# Tuning a nanobody against a bacterial VOC family protein

The target is a bacterial VOC family protein.

Target sequence: MAKKASVAGKRKLSPAKKTTAVKKKRTVKKVVVKSKRPSKPKKKVLTTPKGYSSVTPYLIIDKASKAIDYYQKIFGAKVVMRMEKPGGKIGHAELKIGDSKIMLADEFPDMGACSPRAFGGCAVSIHLYTKNVDDVVKRAVAGGAKLLMPVMDMFYGDRSGSIEDPFGHRWYISTHIEDVTPATMRKRAAELYAKKK

Starting nanobody sequence: QVQLQESGGGLVQAGGSLRLSCVASGRISDFDAMVWFRQAPGKERKFVAAINGGSTKYAESVKGRFTISRDNAKNTVHLQMNSLKPEDTAVYYCHSSFYKSPLHYWGKGTQVTVSS

The predicted pose of the binder on its target:
């Protein structure tokens, strides 16, 4: 049967197994291995939840459910969380765009939550990197965005365009095409803005 | 803070030329791009031409007829408009923004009228 019976003779009740009985050690024990369930009660809570960044924009939007549809279609956003209020309003939603998230909700003027249109414009622009800025900007405008700056190669190594979406929020959309050092950037700016002879 | 002032509009016969100017109160070297837009009566404001450093871009409807240029010493951007057509009739607006900034500055516009 087992020609290697001598191996089994070592029964190694596995030195590993006795060492697994950590509670036998002075340091151990920390209570320890008696139970796996409570092992989680002291789980260390991350100060930034997994999958989130230290900073996340929160947008107030008139007709936020339509904005979710727009951002899914144009930016490839994925709905992570969606909490509705009566009447189909969005109380809170979170969308993933690329490696980042945005949050959004419908207006709630009684609590001071108003969209950019209530302020005559938007003081914030969200910078979005994407693989194909030309396609995204073209589709955004076809879907009702206003073009603020046409897509062009910028001296600082991005191909960029700028839009105001149908809900009044502003997006600066880029495809990174060249890594440019600060020194090279300053040199290019000086050459491009110098008076031509 | 930054003010943009357009000039050079007016009435011109079809086939004629006009040169628009946009003077900035600040240094235009601080801007990402300078853009001309136009708005015909009852229509949305539409892109015409843009310049960013040495790069230029034109709307298809004006390509080959219009030329955008800049004079950094005078903080001025120009739009040379040749072979004008009645369809070019609009208020022309100068527009600018700072590097990646959400702040956008618009001039008051200058009227261009092309009669047939």

All structures here are computed, and every effect on binding is a prediction drawn from them rather than a measurement.

## Variant 1

The nanobody receives Ser29→Asp, Phe31→Arg, Asn52→Asp and Pro102→Ala (numbering is sequential along each chain). In the binding loop CDR1, Ser29 rests on target Tyr193, which Phe31 grazes. Asn52 in CDR2 meets target Met152 and Met154. Pro102 in CDR3 lies along target Ala123, Val124 and Ser125, and its backbone hydrogen-bonds to Arg170.

The variant is predicted to bind worse, so the starting design remains the parent sequence, the best so far. No reliable binding geometry emerges. New charges beside largely nonpolar side chains may be costly, but no single mutation can be blamed.

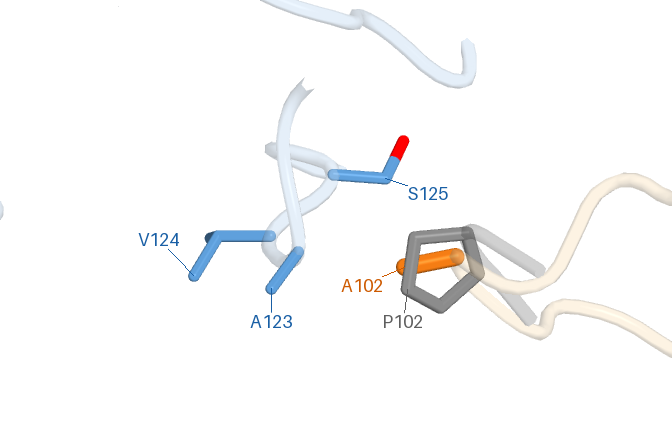
Pro102→Ala beside target Ala123, Val124 and Ser125, with the old side chain gray, the new one orange and target residues blue. Only one of the repeated predictions is pictured each time, with dashes for its possible hydrogen bonds; only those that persist from model to model count as bonds in the text.

## Variant 2

This variant combines Ile28→Leu, Asn52→Ile, Lys100→Arg and His104→Ser. Ile28 has no stable target contact, while Asn52 touches the methionine pair. In CDR3, Lys100 lies against target His127, Tyr156 and Tyr172 and forms a salt bridge with Asp158. His104 meets target Leu148 and Arg170.

The combination is computed to be unfavorable, and the nanobody cannot be placed with confidence. Arginine keeps the positive charge, but its broader tip may fit poorly among the aromatic rings.

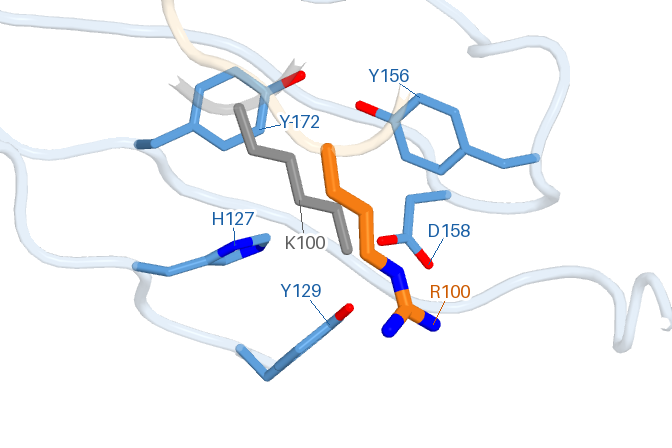
Lys100→Arg near target His127, Tyr156, Asp158 and Tyr172.

## Variant 3

Asn52→Ile, Lys100→Arg and His104→Ser now accompany Phe98→Tyr, at a CDR3 position with no lasting target contact.

Predicted binding is again worse than for the parent sequence, and the complex is uncertain. Suspicion falls on the mutations shared with variant 2, although they cannot be separated.

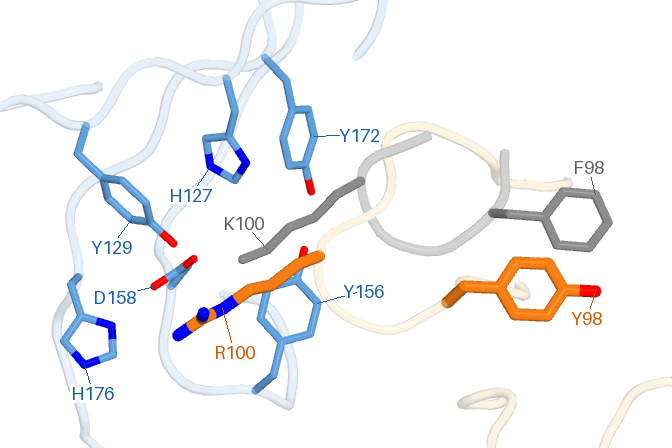
Lys100→Arg and Phe98→Tyr with target Tyr156, Asp158, Tyr172 and His176.

## Variant 4

The mutations are Ser29→His, Lys57→Tyr, Lys100→Arg and His104→Asp. The newly varied Lys57, in CDR2, rests on target Pro150 and Met152, hydrogen-bonds to the Val151 backbone and sits near the like-charged Arg159.

This set is computed to be unfavorable and gives no dependable contacts. Any relief of repulsion from target Arg159 is apparently outweighed.

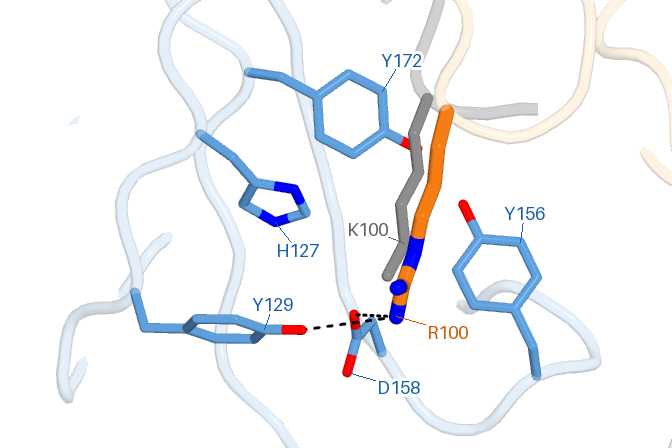
Lys100→Arg among target His127, Tyr129, Tyr156 and Asp158.

## Variant 5

Tyr99→Met and Pro102→Leu both alter CDR3, where Tyr99 leans on target Tyr156 and Pro102 covers target Ala123 to Ser125.

The pair is predicted to bind worse, with no well-defined complex. Exchanging two rings for flexible side chains may leave the loop less suited to this surface.

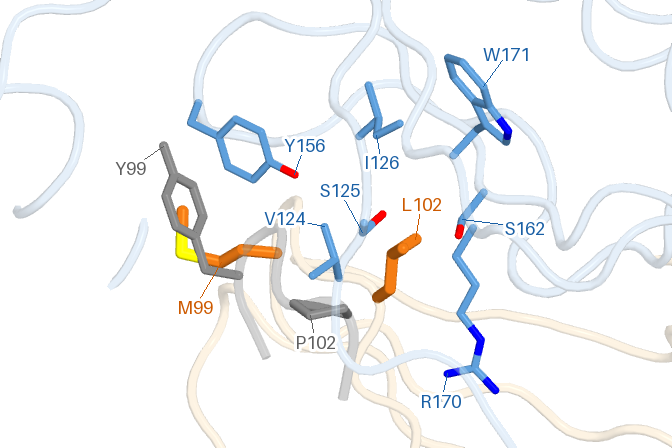
Pro102→Leu and Tyr99→Met, overlaid on the parent sequence's pose, with target Val124, Ser125, Tyr156 and Arg170.

## Variant 6

Asn52→Lys adds a charge beside target Met152 and Met154, while Lys100→Gln removes the one paired with target Asp158.

The computed effect is unfavorable, and the binding geometry is unresolved. Either a charge against the methionines or the loss of lysine's fit at position 100 could be responsible.

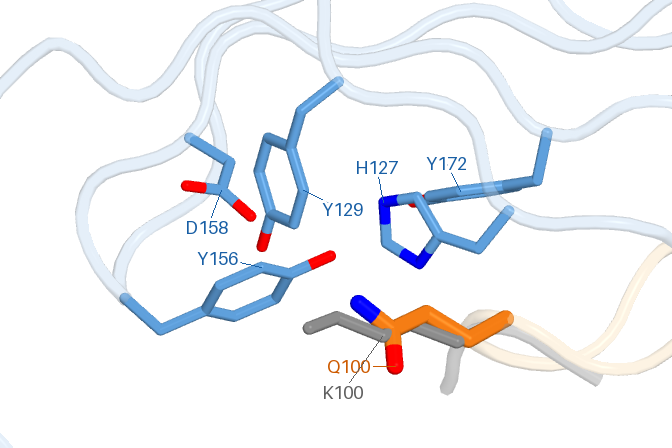
Lys100→Gln near target Tyr156, Asp158 and Tyr172.

## Variant 7

Ile28→Ser changes a residue without a steady partner, and Lys100→Pro changes the one reaching target His127, Tyr156, Asp158 and Tyr172.

This variant is predicted to bind worse and has no trustworthy placement. Proline lacks lysine's reach and charge, and may also distort CDR3 here.

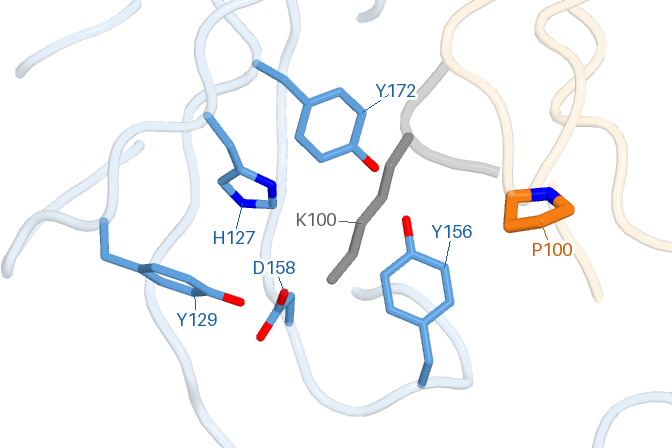
Lys100→Pro, overlaid on the parent sequence's pose, near target His127, Tyr156 and Asp158.

## Variant 8

Pro102→Leu comes alone, at the contact with target Ala123, Val124, Ser125 and Arg170.

The mutation is computed to be unfavorable, so it could by itself account for variant 5. No reliable contacts are available to interpret. Proline's ring restricts the backbone, however, and may hold CDR3 in a shape that leucine supports less well.

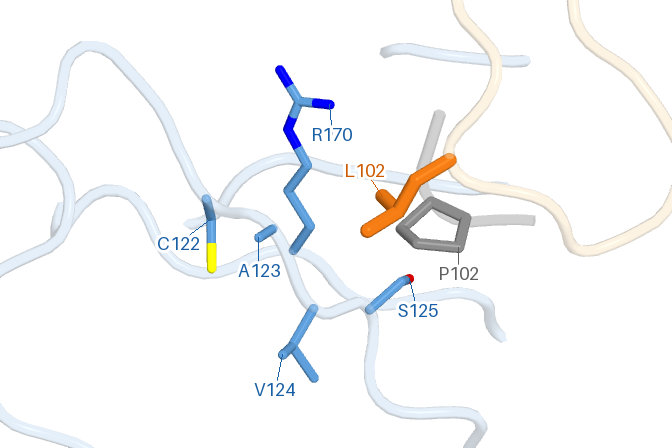
Pro102→Leu beside target Ala123, Val124, Ser125 and Arg170.

## Variant 9

Here the nanobody carries Asp32→Ile, Val35→Glu, Thr56→Met and Lys100→Leu. Asp32 brushes target Tyr156 and Tyr172, which Lys100 contacts more fully. Val35 sits on target Pro150, and Thr56 skims target Met152.

The result is worse predicted binding, without a convincing complex. Burying glutamate against a nonpolar proline is one plausible cost, and replacing Lys100 is another.

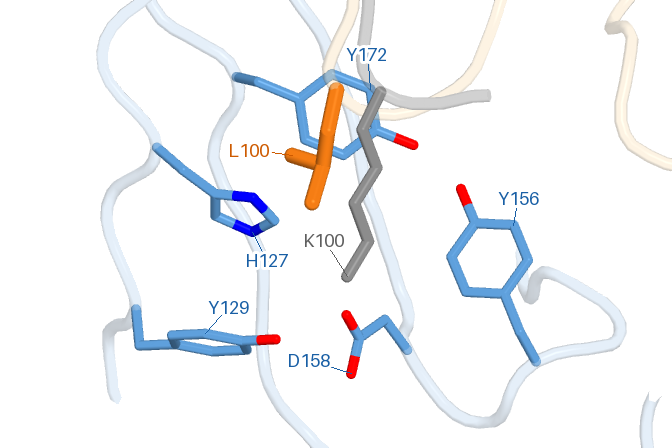
Lys100→Leu, overlaid on the parent sequence's pose, near target Tyr156, Asp158 and Tyr172.

## Variant 10

Ser29→Val and Phe31→His change CDR1 residues that touch target Tyr193, the latter only lightly.

Predicted binding is essentially unchanged, and the parent sequence stays. Val29 has no stable contact, while His31 meets target Phe155. The lost and gained contacts may offset each other, or both may matter little.

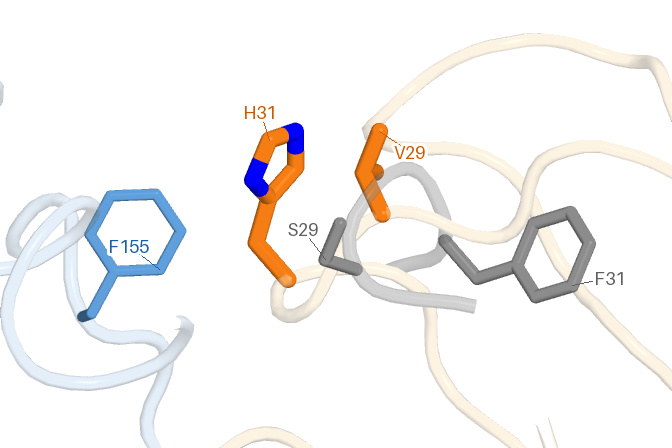
Phe31→His and Ser29→Val with target Phe155, the old binder overlaid on the new pose.

## Variant 11

Tyr99→Glu replaces the ring against target Tyr156, and His104→Leu replaces the one against target Leu148 and Arg170.

Together they are computed to be unfavorable, leaving the nanobody's position uncertain. Glutamate may be a poor partner for the tyrosine ring, and leucine offers the arginine no polar side-chain group.

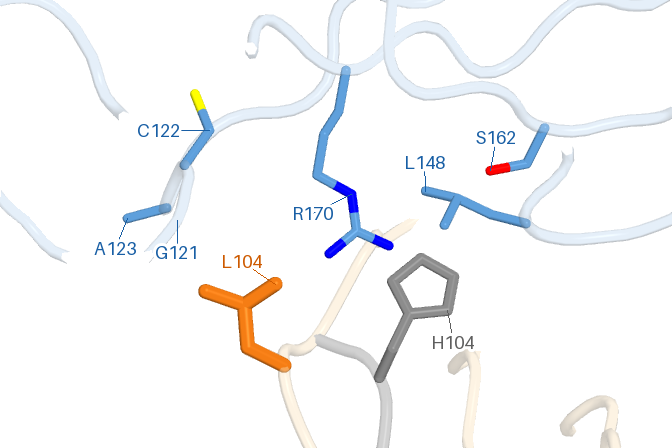
His104→Leu near target Ala123, Leu148 and Arg170.

## Variant 12

Gly54→Tyr puts a large side chain at a CDR2 position that has no steady target contact.

The variant is predicted to bind better and becomes the parent sequence. Tyr54 lies against target Asp153, Phe155 and Arg188 and hydrogen-bonds to Arg188. This lone mutation earns the credit, probably because its ring covers surface that glycine cannot reach.

Meanwhile, Asn52 loses contact with target Met152, and Lys100 loses its salt bridge to target Asp158. That bridge therefore seems dispensable, despite the poor predictions for earlier variants that replace Lys100.

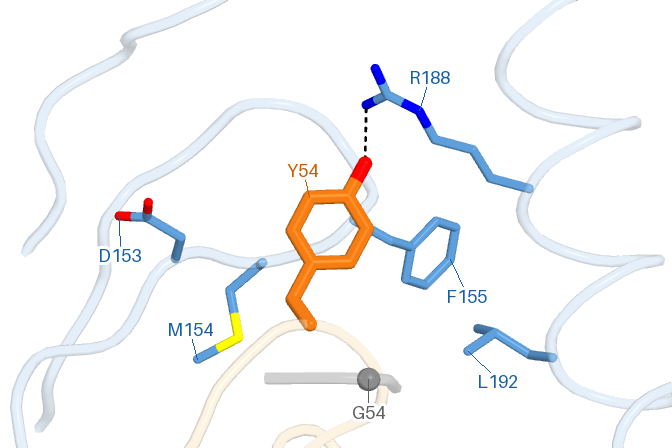
Gly54→Tyr with target Asp153, Met154, Phe155 and Arg188.

## Variant 13

Asp30→His, Ala33→Ile, Tyr99→Leu and Tyr105→Leu are added to the Tyr54 design. Asp30 grazes target Tyr193, Ala33 touches target Met149, and Tyr99 rests on target Tyr156. Tyr105 has no consistent partner.

The set is computed to be strongly favorable, and all four mutations are carried forward. His30 reaches target Leu192, Lys195 and Lys197, hydrogen-bonding to both lysine backbones. Ile33 stays on Met149, Leu99 only brushes target Phe155, Tyr156 and Tyr172, and Leu105 makes no steady contact. Elsewhere, Phe31 gains target Leu192, and framework Asn72 forms a backbone hydrogen bond with target Lys196.

The gain may come from engaging the target's C-terminal end or from a larger nonpolar group on Met149, but neither is tested alone.

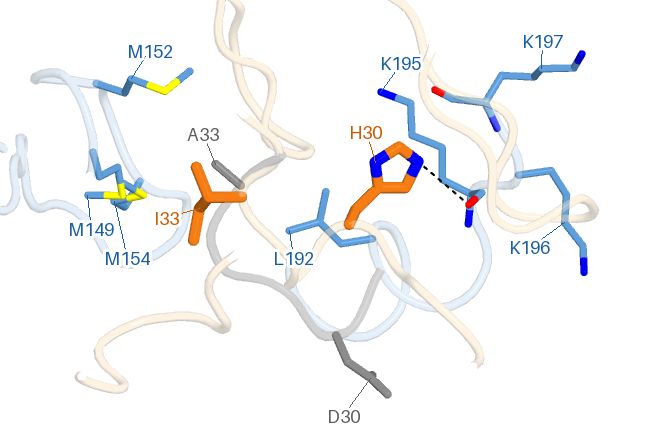
Asp30→His and Ala33→Ile with target Met149, Leu192, Lys195 and Lys197, the old binder overlaid on the new pose.

## Variant 14

The mutations are Pro102→Leu and His104→Ser. In the new parent sequence, Pro102 touches target Val124 and Ser125 and hydrogen-bonds through its backbone to Arg170. His104 meets target Leu148 and Arg170.

Predicted binding is far worse. Leu102 keeps proline's contacts and adds packing against target Ala123 and Arg170, whereas Ser104 scarcely reaches Arg170. His30 also loses its hydrogen bonds to the target. Added contacts need not mean improvement: a looser loop, as suggested for variant 8, or the smaller residue at 104 may outweigh them.

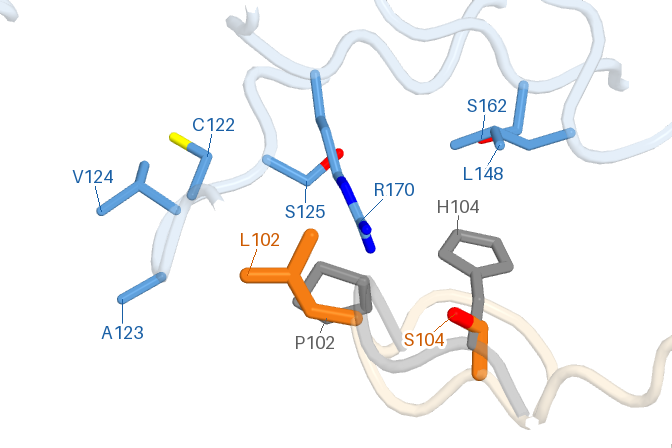
Pro102→Leu and His104→Ser beside target Val124, Ser125, Leu148 and Arg170.

## Variant 15

This variant brings together Tyr54→Ala, Ser55→Leu, His95→Tyr and Leu99→Pro. Tyr54 covers target Asp153, Met154 and Phe155. The others touch the target lightly: Ser55 at Met152 and Asp153, His95 at Leu148, and Leu99 around Tyr156.

The combination is computed to be strongly unfavorable. Ala54 has no stable contact, and His30 loses its hold on target Lys195. Leu55 settles on Met152 and Asp153 and Pro99 on Tyr156, while Tyr95 remains marginal. Given variant 12, removing the ring at 54 probably contributes to the decline.

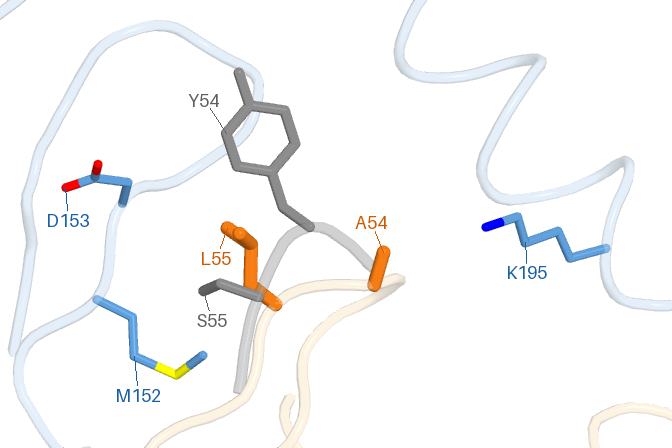
Tyr54→Ala and Ser55→Leu with target Met152, Asp153 and Lys195, the old binder overlaid on the new pose.

## Variant 16

Gly53→Trp and Lys57→Asn both lie in CDR2. Gly53 skims target Leu192 and Lys195. Lys57 touches target Met152 and hydrogen-bonds to the Val151 backbone, close to Arg159.

The pair is predicted to bind far worse, which the local contacts do not explain. Trp53 meets target Phe155 and Leu192, while Asn57 keeps the hydrogen bond, touches Pro150 and Met152, and removes the like charge. His30 again loses its hydrogen bonds, so replacing the small, flexible glycine may shift the loops.

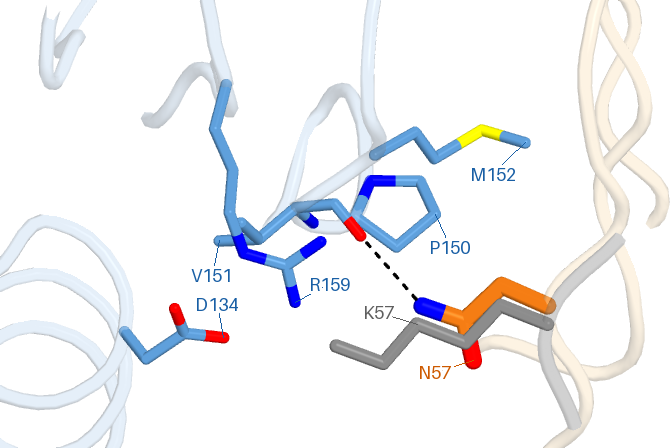
Lys57→Asn near target Pro150, Val151, Met152 and Arg159.

## Variant 17

Ile51→Asp changes a CDR2 residue that grazes target Met152. Leu99→Tyr restores the original ring where leucine lightly touches target Phe155, Tyr156 and Tyr172.

The change is computed to be favorable, and both mutations are kept. Tyr99 lies against target Met154, Phe155 and Tyr156, while Asp51 remains peripheral. Asn52 regains target Met152 and Met154, and Ser55 hydrogen-bonds to the backbone of target Asp153. Fuller aromatic packing is a likely reason, though Asp51 may help by adjusting CDR2.

His30 lets go of target Leu192 and Lys195 even as the prediction improves, so its lost contacts are a doubtful explanation for variants 14 to 16.

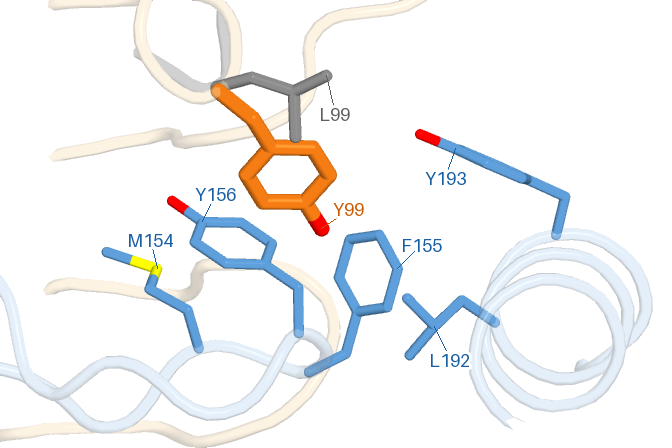
Leu99→Tyr with target Met154, Phe155 and Tyr156.

## What this target wants from a binder

Variant 17 is the best design overall, with a confidently modelled interface and far better predicted binding than the start. It carries Asp30→His, Ala33→Ile, Ile51→Asp, Gly54→Tyr and Tyr105→Leu.

Final sequence: QVQLQESGGGLVQAGGSLRLSCVASGRISHFDIMVWFRQAPGKERKFVAADNGYSTKYAESVKGRFTISRDNAKNTVHLQMNSLKPEDTAVYYCHSSFYKSPLHLWGKGTQVTVSS

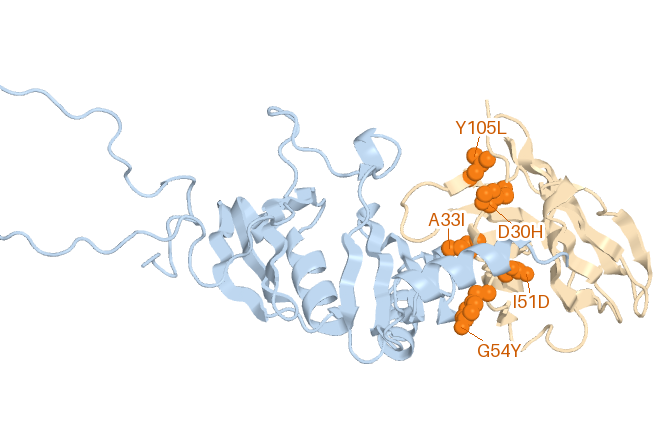
The final complex, with the target pale blue, the binder pale orange and side chains that differ from the start as orange spheres.

The predictions favor nonpolar coverage of target Leu147 to Pro150 and Met152, supplied by binder Ile33, Val35, Ala50 and the framework residues Phe37 and Phe47. They also favor aromatic rings at binder positions 54 and 99, against target Asp153 to Tyr156. Tyr54 has the clearest support, being the only gain from a single mutation.

Polar CDR2 residues complement this packing: Asn52 and Ser55 hydrogen-bond to the target backbone at Asp153, and Lys57 does so at Val151. His30 in CDR1 ends up on target Tyr193, though its partners vary. In CDR3, the predictions favor keeping the rigid Pro102 on target Ser125. Less directly, they support the long Lys100 against target Tyr156 and Tyr172, and the polar ring of His104 at target Arg170.

The clearest mutation to avoid is Pro102→Leu. Combined mutations also argue against shrinking Tyr54, placing charges at binder positions 35 or 52, replacing Lys57, Lys100 or His104, and putting tryptophan at 53, although their individual costs remain unknown.